User: What surface does this nanobody cover on its target, a NifB/NifX family molybdenum-iron cluster-binding protein from Sporomusaceae?

Target: MARKVAIASSDGVFINQHFGRAQQFQIYALDAQLQKFVLEEVRQTQGICSQQQHQPSLLSEKVAALSDCQMVLASRIGPGAADALLERGIEPYVVADFIEDALEKIAVFWQRQRRFFS

Starting nanobody: QVQLQESGGGLVQAGGSLRLSCTASGRTDIIVSMGWFRQAPGKEREFVATVNLIFGSTDYADSVKGRFTISRDNAKNTVYLQMNSLKPEDTAVYYCAARARGRSSSEGGYQYWGQGTQVTVSS

Expert: It covers a largely hydrophobic patch where strands meet a helix. From the binder's CDR2, Ile54 and Phe55 lie against target residues including Tyr93 and Ile106. CDR3 reaches target Glu91, and CDR1 reaches target Gln113. Numbering is sequential along each chain, not by an antibody scheme. All structures and outcomes here are computed predictions, with no binding measurements behind them.

User: Taking the best design so far as the parent sequence, what does I54E do?

Expert: It is predicted to be very harmful. Binder Ile54 rests against target Tyr93, Ile106 and Phe109, whereas the mutant cannot be placed reliably. Burying a charge among those side chains is probably costly, and isoleucine stays.

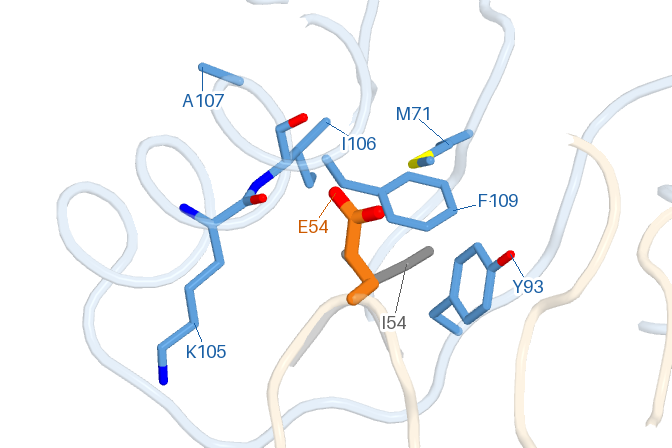
I54E laid onto the parent pose, with the old side chain gray, the new one orange, and target residues including Tyr93, Ile106 and Phe109 blue. In every panel, a dashed line is a polar contact in that particular model; the text follows the consensus of the predictions, so the two can differ.

User: What about F55Y next door?

Expert: Predicted binding is greatly reduced. Binder Phe55 occupies a pocket formed by target Leu73, Tyr93, Val95, Ala102, Lys105 and Ile106. Tyrosine gives no dependable pose, perhaps because its added hydroxyl finds neither room nor a partner there.

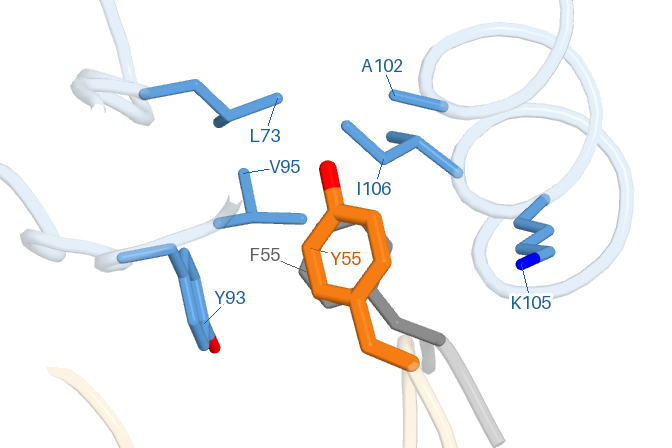
F55Y among target Leu73, Tyr93, Val95 and Ile106.

User: And F55L?

Expert: This mutant is predicted to bind worse. The pocket contacts of binder Phe55 give way to an uncertain placement. Leucine is hydrophobic but smaller and not flat, so it may fill the space poorly.

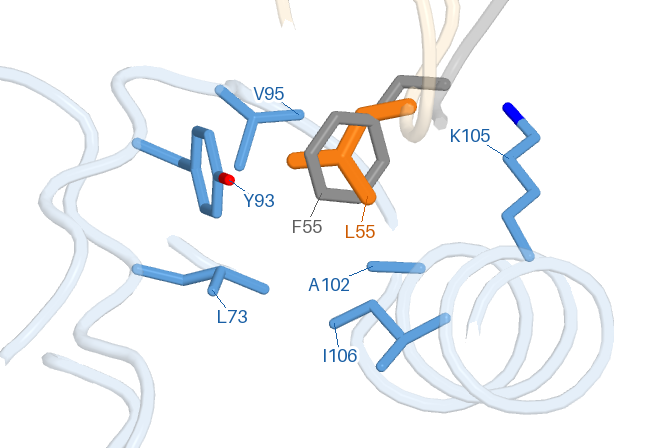
F55L beside target Leu73, Val95, Ala102 and Ile106.

User: How does S104F in CDR3 fare?

Expert: It is predicted to be harmless, but brings no gain and is not kept. Binder Ser104 grazes target Asp83 and Leu86, while phenylalanine lies against Leu86 and Glu87. Extra contact alone need not make a better design.

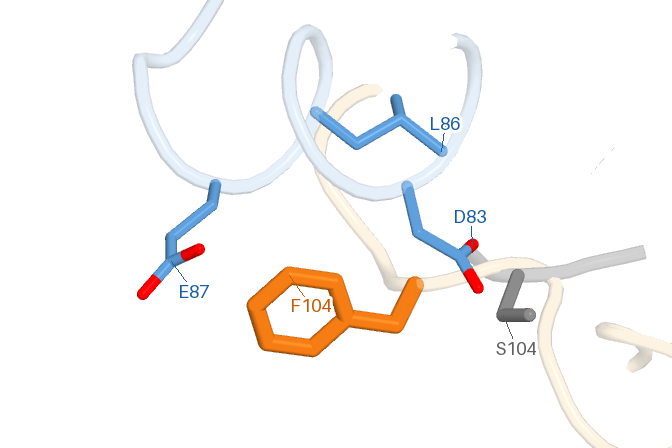
S104F near target Asp83, Leu86 and Glu87.

User: What happens with V32L in CDR1?

Expert: It is predicted to impair binding severely. Binder Val32 only brushes target Tyr93, yet leucine leaves no convincing pose. That light contact explains little, though a longer side chain might crowd the interface or neighbouring loops.

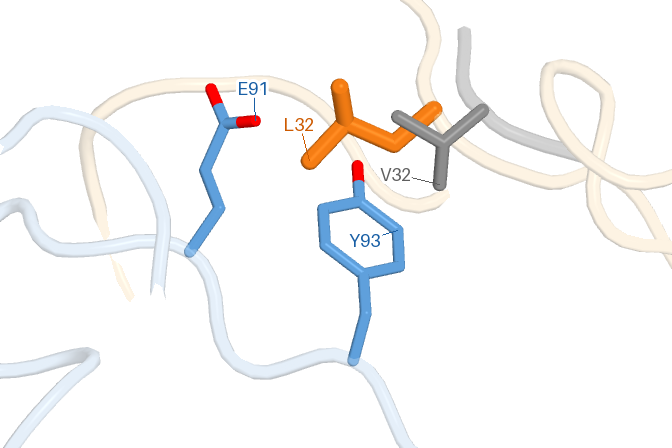
V32L with target Glu91 and Tyr93.

User: And L53V in CDR2?

Expert: Predicted binding is essentially unchanged. Leucine and valine both just skim target Phe109, so shortening the side chain seems to sacrifice little. The parent sequence keeps leucine.

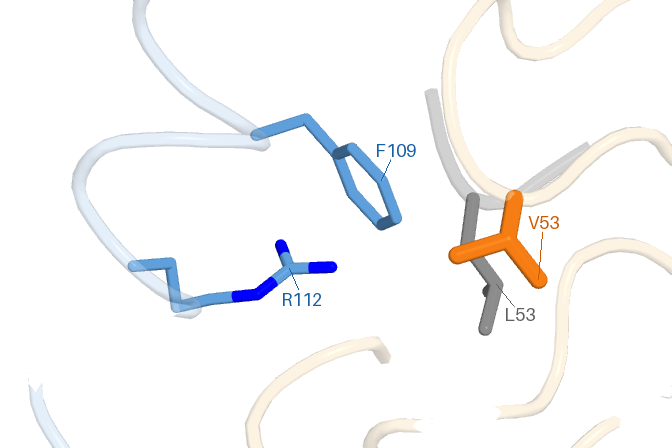
L53V near target Phe109 and Arg112.

User: What does F55Q do?

Expert: It is predicted to be highly damaging. Where binder Phe55 sits among target Leu73, Val95 and their neighbours, the mutant has no trustworthy placement. A polar amide presumably substitutes poorly for a buried aromatic ring.

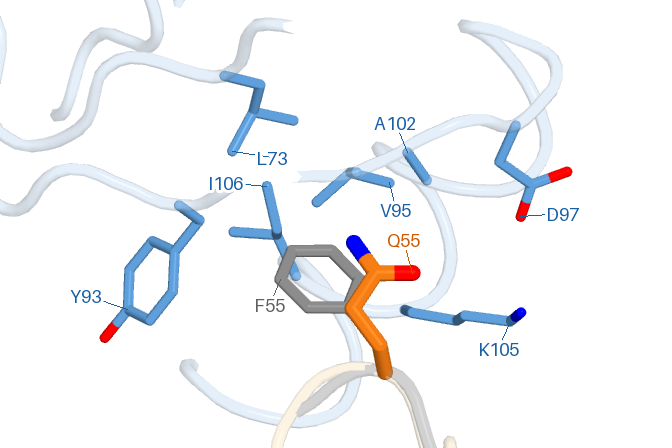
F55Q laid onto the parent pose, with target Leu73, Tyr93, Val95 and Asp97.

User: What about I54T together with G102D?

Expert: The pair is predicted to bind far worse. In the parent sequence, Ile54 meets target Tyr93, Ile106 and Phe109, and Gly102 in CDR3 makes a backbone hydrogen bond to target Glu91. The mutant has no reliable pose. Threonine may lose hydrophobic contact and aspartate may repel the glutamate, but their effects cannot be separated.

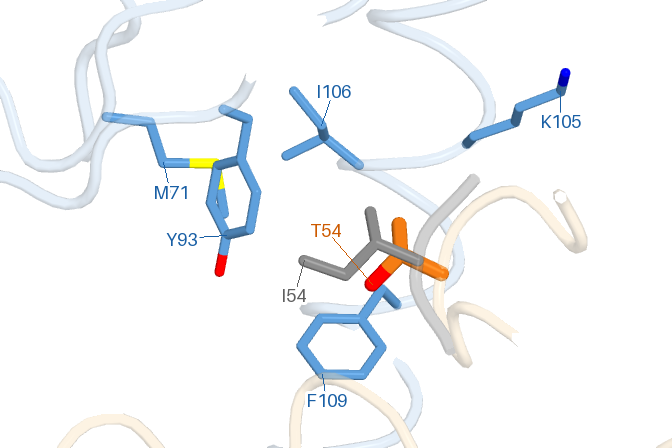
I54T laid onto the parent pose, with target Tyr93, Ile106 and Phe109.

User: How about R101F in CDR3?

Expert: It is predicted to improve binding, and this mutant becomes the parent sequence. Binder Arg101 leans on target Glu91, whereas phenylalanine also reaches Gln70, Met71 and Phe109, suggesting that a ring suits this partly nonpolar surface.

The pose shifts too. Binder Asp29 trades its backbone hydrogen bond to target Gln113 for contact with Phe116, binder Val32 gains target Phe109, and binder Ile54 exchanges target Tyr93 for Lys105.

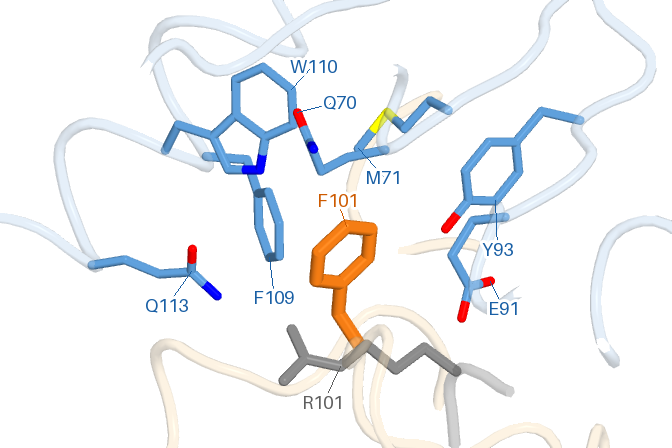
R101F with target Gln70, Met71, Glu91 and Phe109.

User: What does R99L do in the same loop?

Expert: It is predicted to be harmful. Binder Arg99 forms a salt bridge with target Glu91, while leucine makes no lasting target contact. Losing the charge pair is the likely cost, and arginine stays.

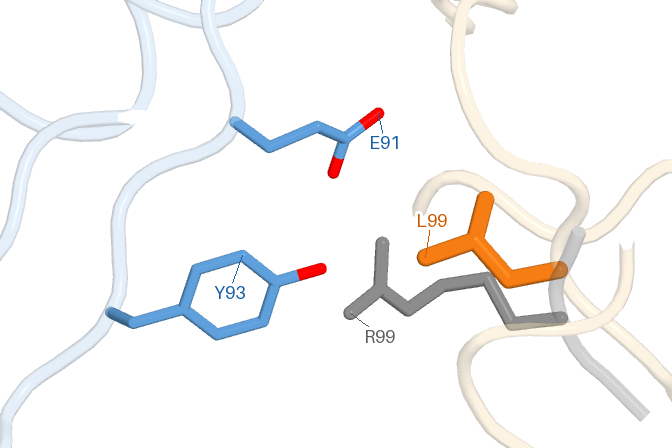
R99L near target Glu91 and Tyr93.

User: And F101H?

Expert: Predicted binding is reduced. Histidine still touches target Glu91 but loses the contacts that binder Phe101 makes with target Gln70, Met71 and Phe109. Like arginine, it may be too polar for this spot, so a ring alone seems insufficient.

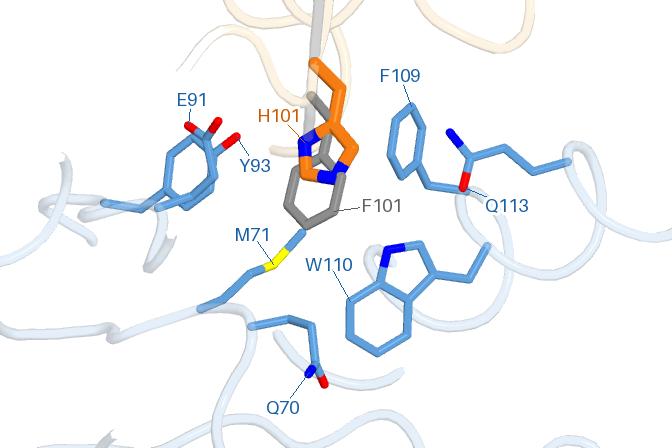
F101H beside target Gln70, Met71, Glu91 and Phe109.

User: What about I30N in CDR1?

Expert: It is predicted to be tolerated. Binder Ile30 has only glancing contact with target Phe109 and Gln113, and asparagine hydrogen-bonds to the latter. That bond may merely replace one with water. The parent sequence stays as it is.

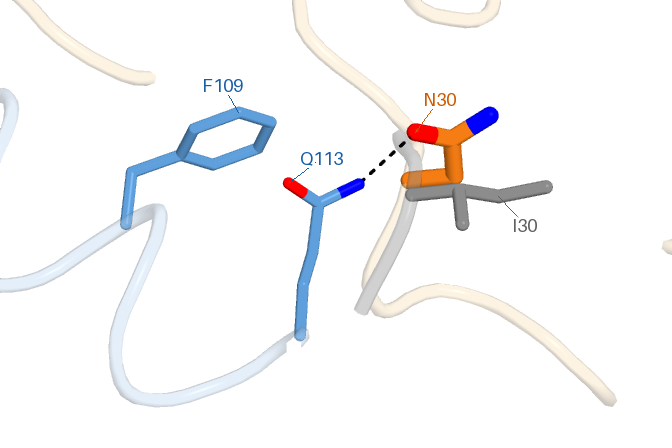
I30N with target Phe109 and Gln113.

User: How does F55W fare?

Expert: It is predicted to impair binding. Tryptophan touches the same pocket residues as phenylalanine, but the pose moves: binder Ile54 swaps target Lys105 for Tyr93, and binder Phe101 loses target Phe109. The larger ring may fit only at its neighbours' expense.

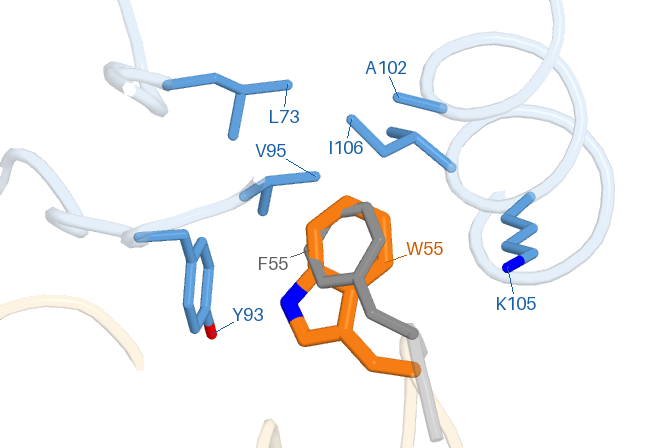
F55W among target Leu73, Tyr93, Val95 and Lys105.

User: What about V32P in CDR1 with S105R in CDR3?

Expert: Together they are predicted to be advantageous, and both enter the parent sequence. Binder Ser105 has no persistent target contact, but arginine lies along target Leu86 and Pro92, forms a salt bridge with Glu91 and hydrogen-bonds to the Pro92 backbone. Binder Val32 rests on target Phe109, while proline only grazes it, Glu91 and Tyr93.

As the pose shifts, binder Thr28 hydrogen-bonds to target Gln113, and binder Asp29 leaves target Phe116 and forms a salt bridge with Arg3. Binder Arg27 also approaches target Arg3, a possible repulsion. The new arginine offers a plausible explanation, but neither replacement is tested alone.

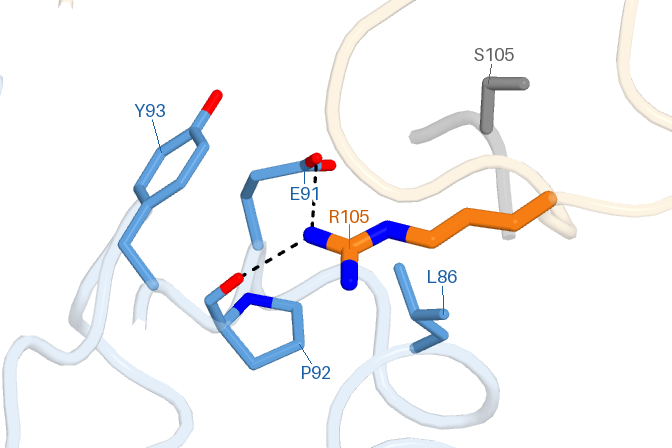
S105R, with the old binder laid onto the new pose, near target Leu86, Glu91 and Pro92.

User: And S57N in CDR2?

Expert: Predicted binding is about the same. Neither serine nor asparagine holds a contact with the target, which fits the neutral result. The replacement is not carried forward.

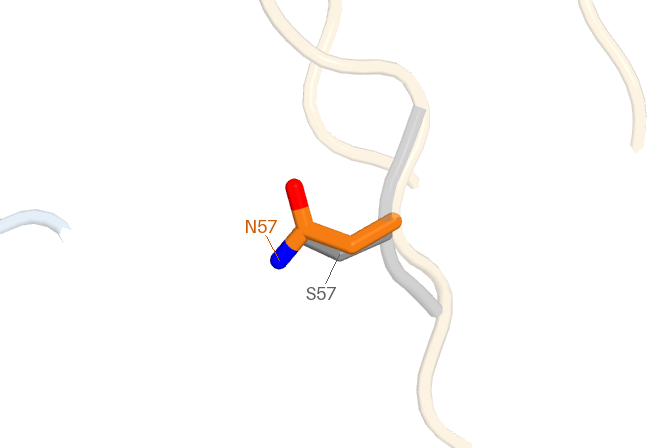
S57N, with no target residue close enough to draw.

User: What do L53R and I54F do together?

Expert: They are predicted to be severely damaging. Binder Leu53 now lies against target Phe109, and binder Ile54 against target Met71, Tyr93, Lys105, Ile106 and Phe109. No credible pose emerges for the mutant. Added charge, added bulk or both could upset this hydrophobic cluster.

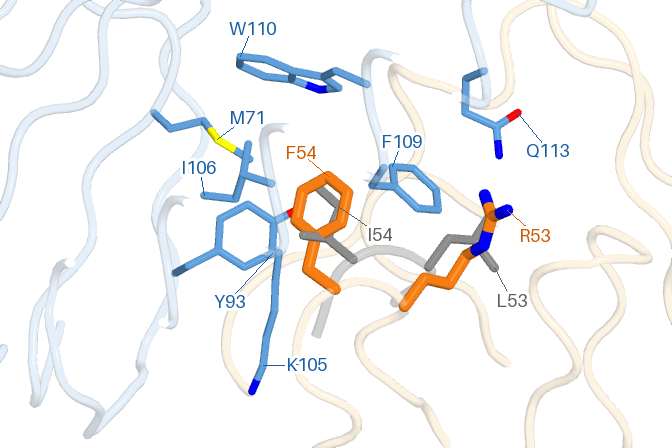
L53R and I54F with target Met71, Tyr93, Ile106 and Phe109.

User: What about I31V in CDR1?

Expert: This mutant is predicted to bind better and becomes the parent sequence. Both side chains only brush target Phe109, and binder Thr28 loses its hydrogen bond to target Gln113. The contacts do not explain the gain.

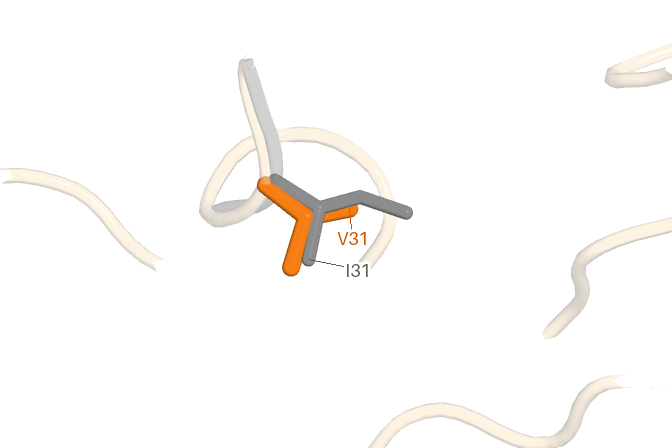
I31V, with no target residue near enough to show.

User: And N52D in CDR2 with A100G in CDR3?

Expert: The pair is predicted to be helpful and is kept. Like the asparagine before it, binder Asp52 rests on and hydrogen-bonds to target Tyr93. Binder Gly100, like alanine, hardly meets target Glu91. Elsewhere, binder Asp29 gains packing and a backbone hydrogen bond with target Trp110, while binder Ile54 loses target Met71 and Tyr93. The loops may settle differently, but neither replacement can take the credit alone.

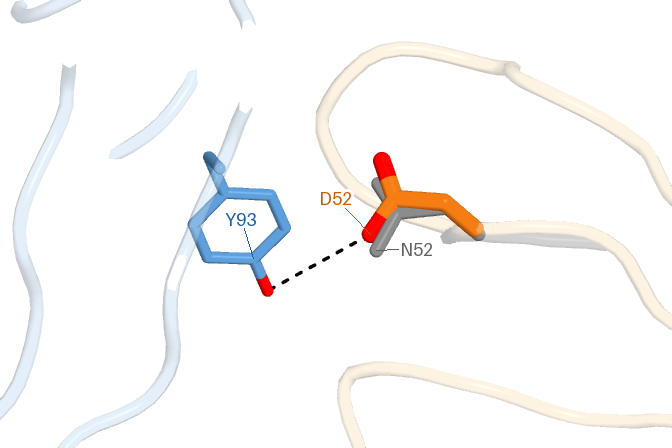
N52D beside target Tyr93.

User: Which design comes out best overall?

Expert: The one carrying I31V, V32P, N52D, A100G, R101F and S105R. It is predicted to bind far better than the start, with a confidently modelled interface.

Its sequence: QVQLQESGGGLVQAGGSLRLSCTASGRTDIVPSMGWFRQAPGKEREFVATVDLIFGSTDYADSVKGRFTISRDNAKNTVYLQMNSLKPEDTAVYYCAARGFGRSRSEGGYQYWGQGTQVTVSS

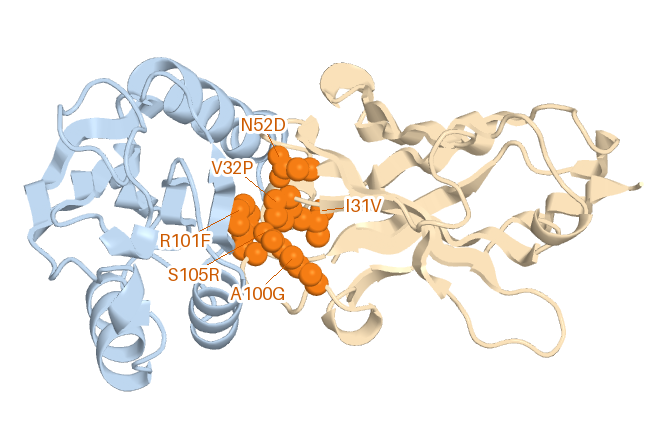
The whole final complex, with the target pale blue, the binder pale orange and side chains that differ from the start as orange spheres.

User: What does this target want from a binder?

Expert: The predictions favor a closely fitted hydrophobic centre. Binder position 55 prefers phenylalanine in the pocket around target Leu73, Val95 and Ile106, over tyrosine, leucine, glutamine or tryptophan. Beside it, binder Ile54 covers target Lys105, Ile106 and Phe109. At binder position 101, phenylalanine is favored over arginine or histidine, and ends up against target Met71, Glu91, Phe109 and Trp110.

Around that centre, they favor polar partners for target Glu91: salt bridges from binder Arg99 and Arg105, and a backbone hydrogen bond from binder Gly102. Of these, only Arg99 is tested alone. The best design also pairs binder Asp52 with target Tyr93, binder Asp29 with target Arg3 and Trp110, and binder framework Asn77 with target Arg112.

The predictions argue against negative charge at binder position 54, leucine at 32 or 99, and the combinations I54T with G102D and L53R with I54F. Binder positions 30, 53, 57 and 104 accept the single replacements tried without benefit, so preserving the central fit appears to matter more than adding contacts at the rim.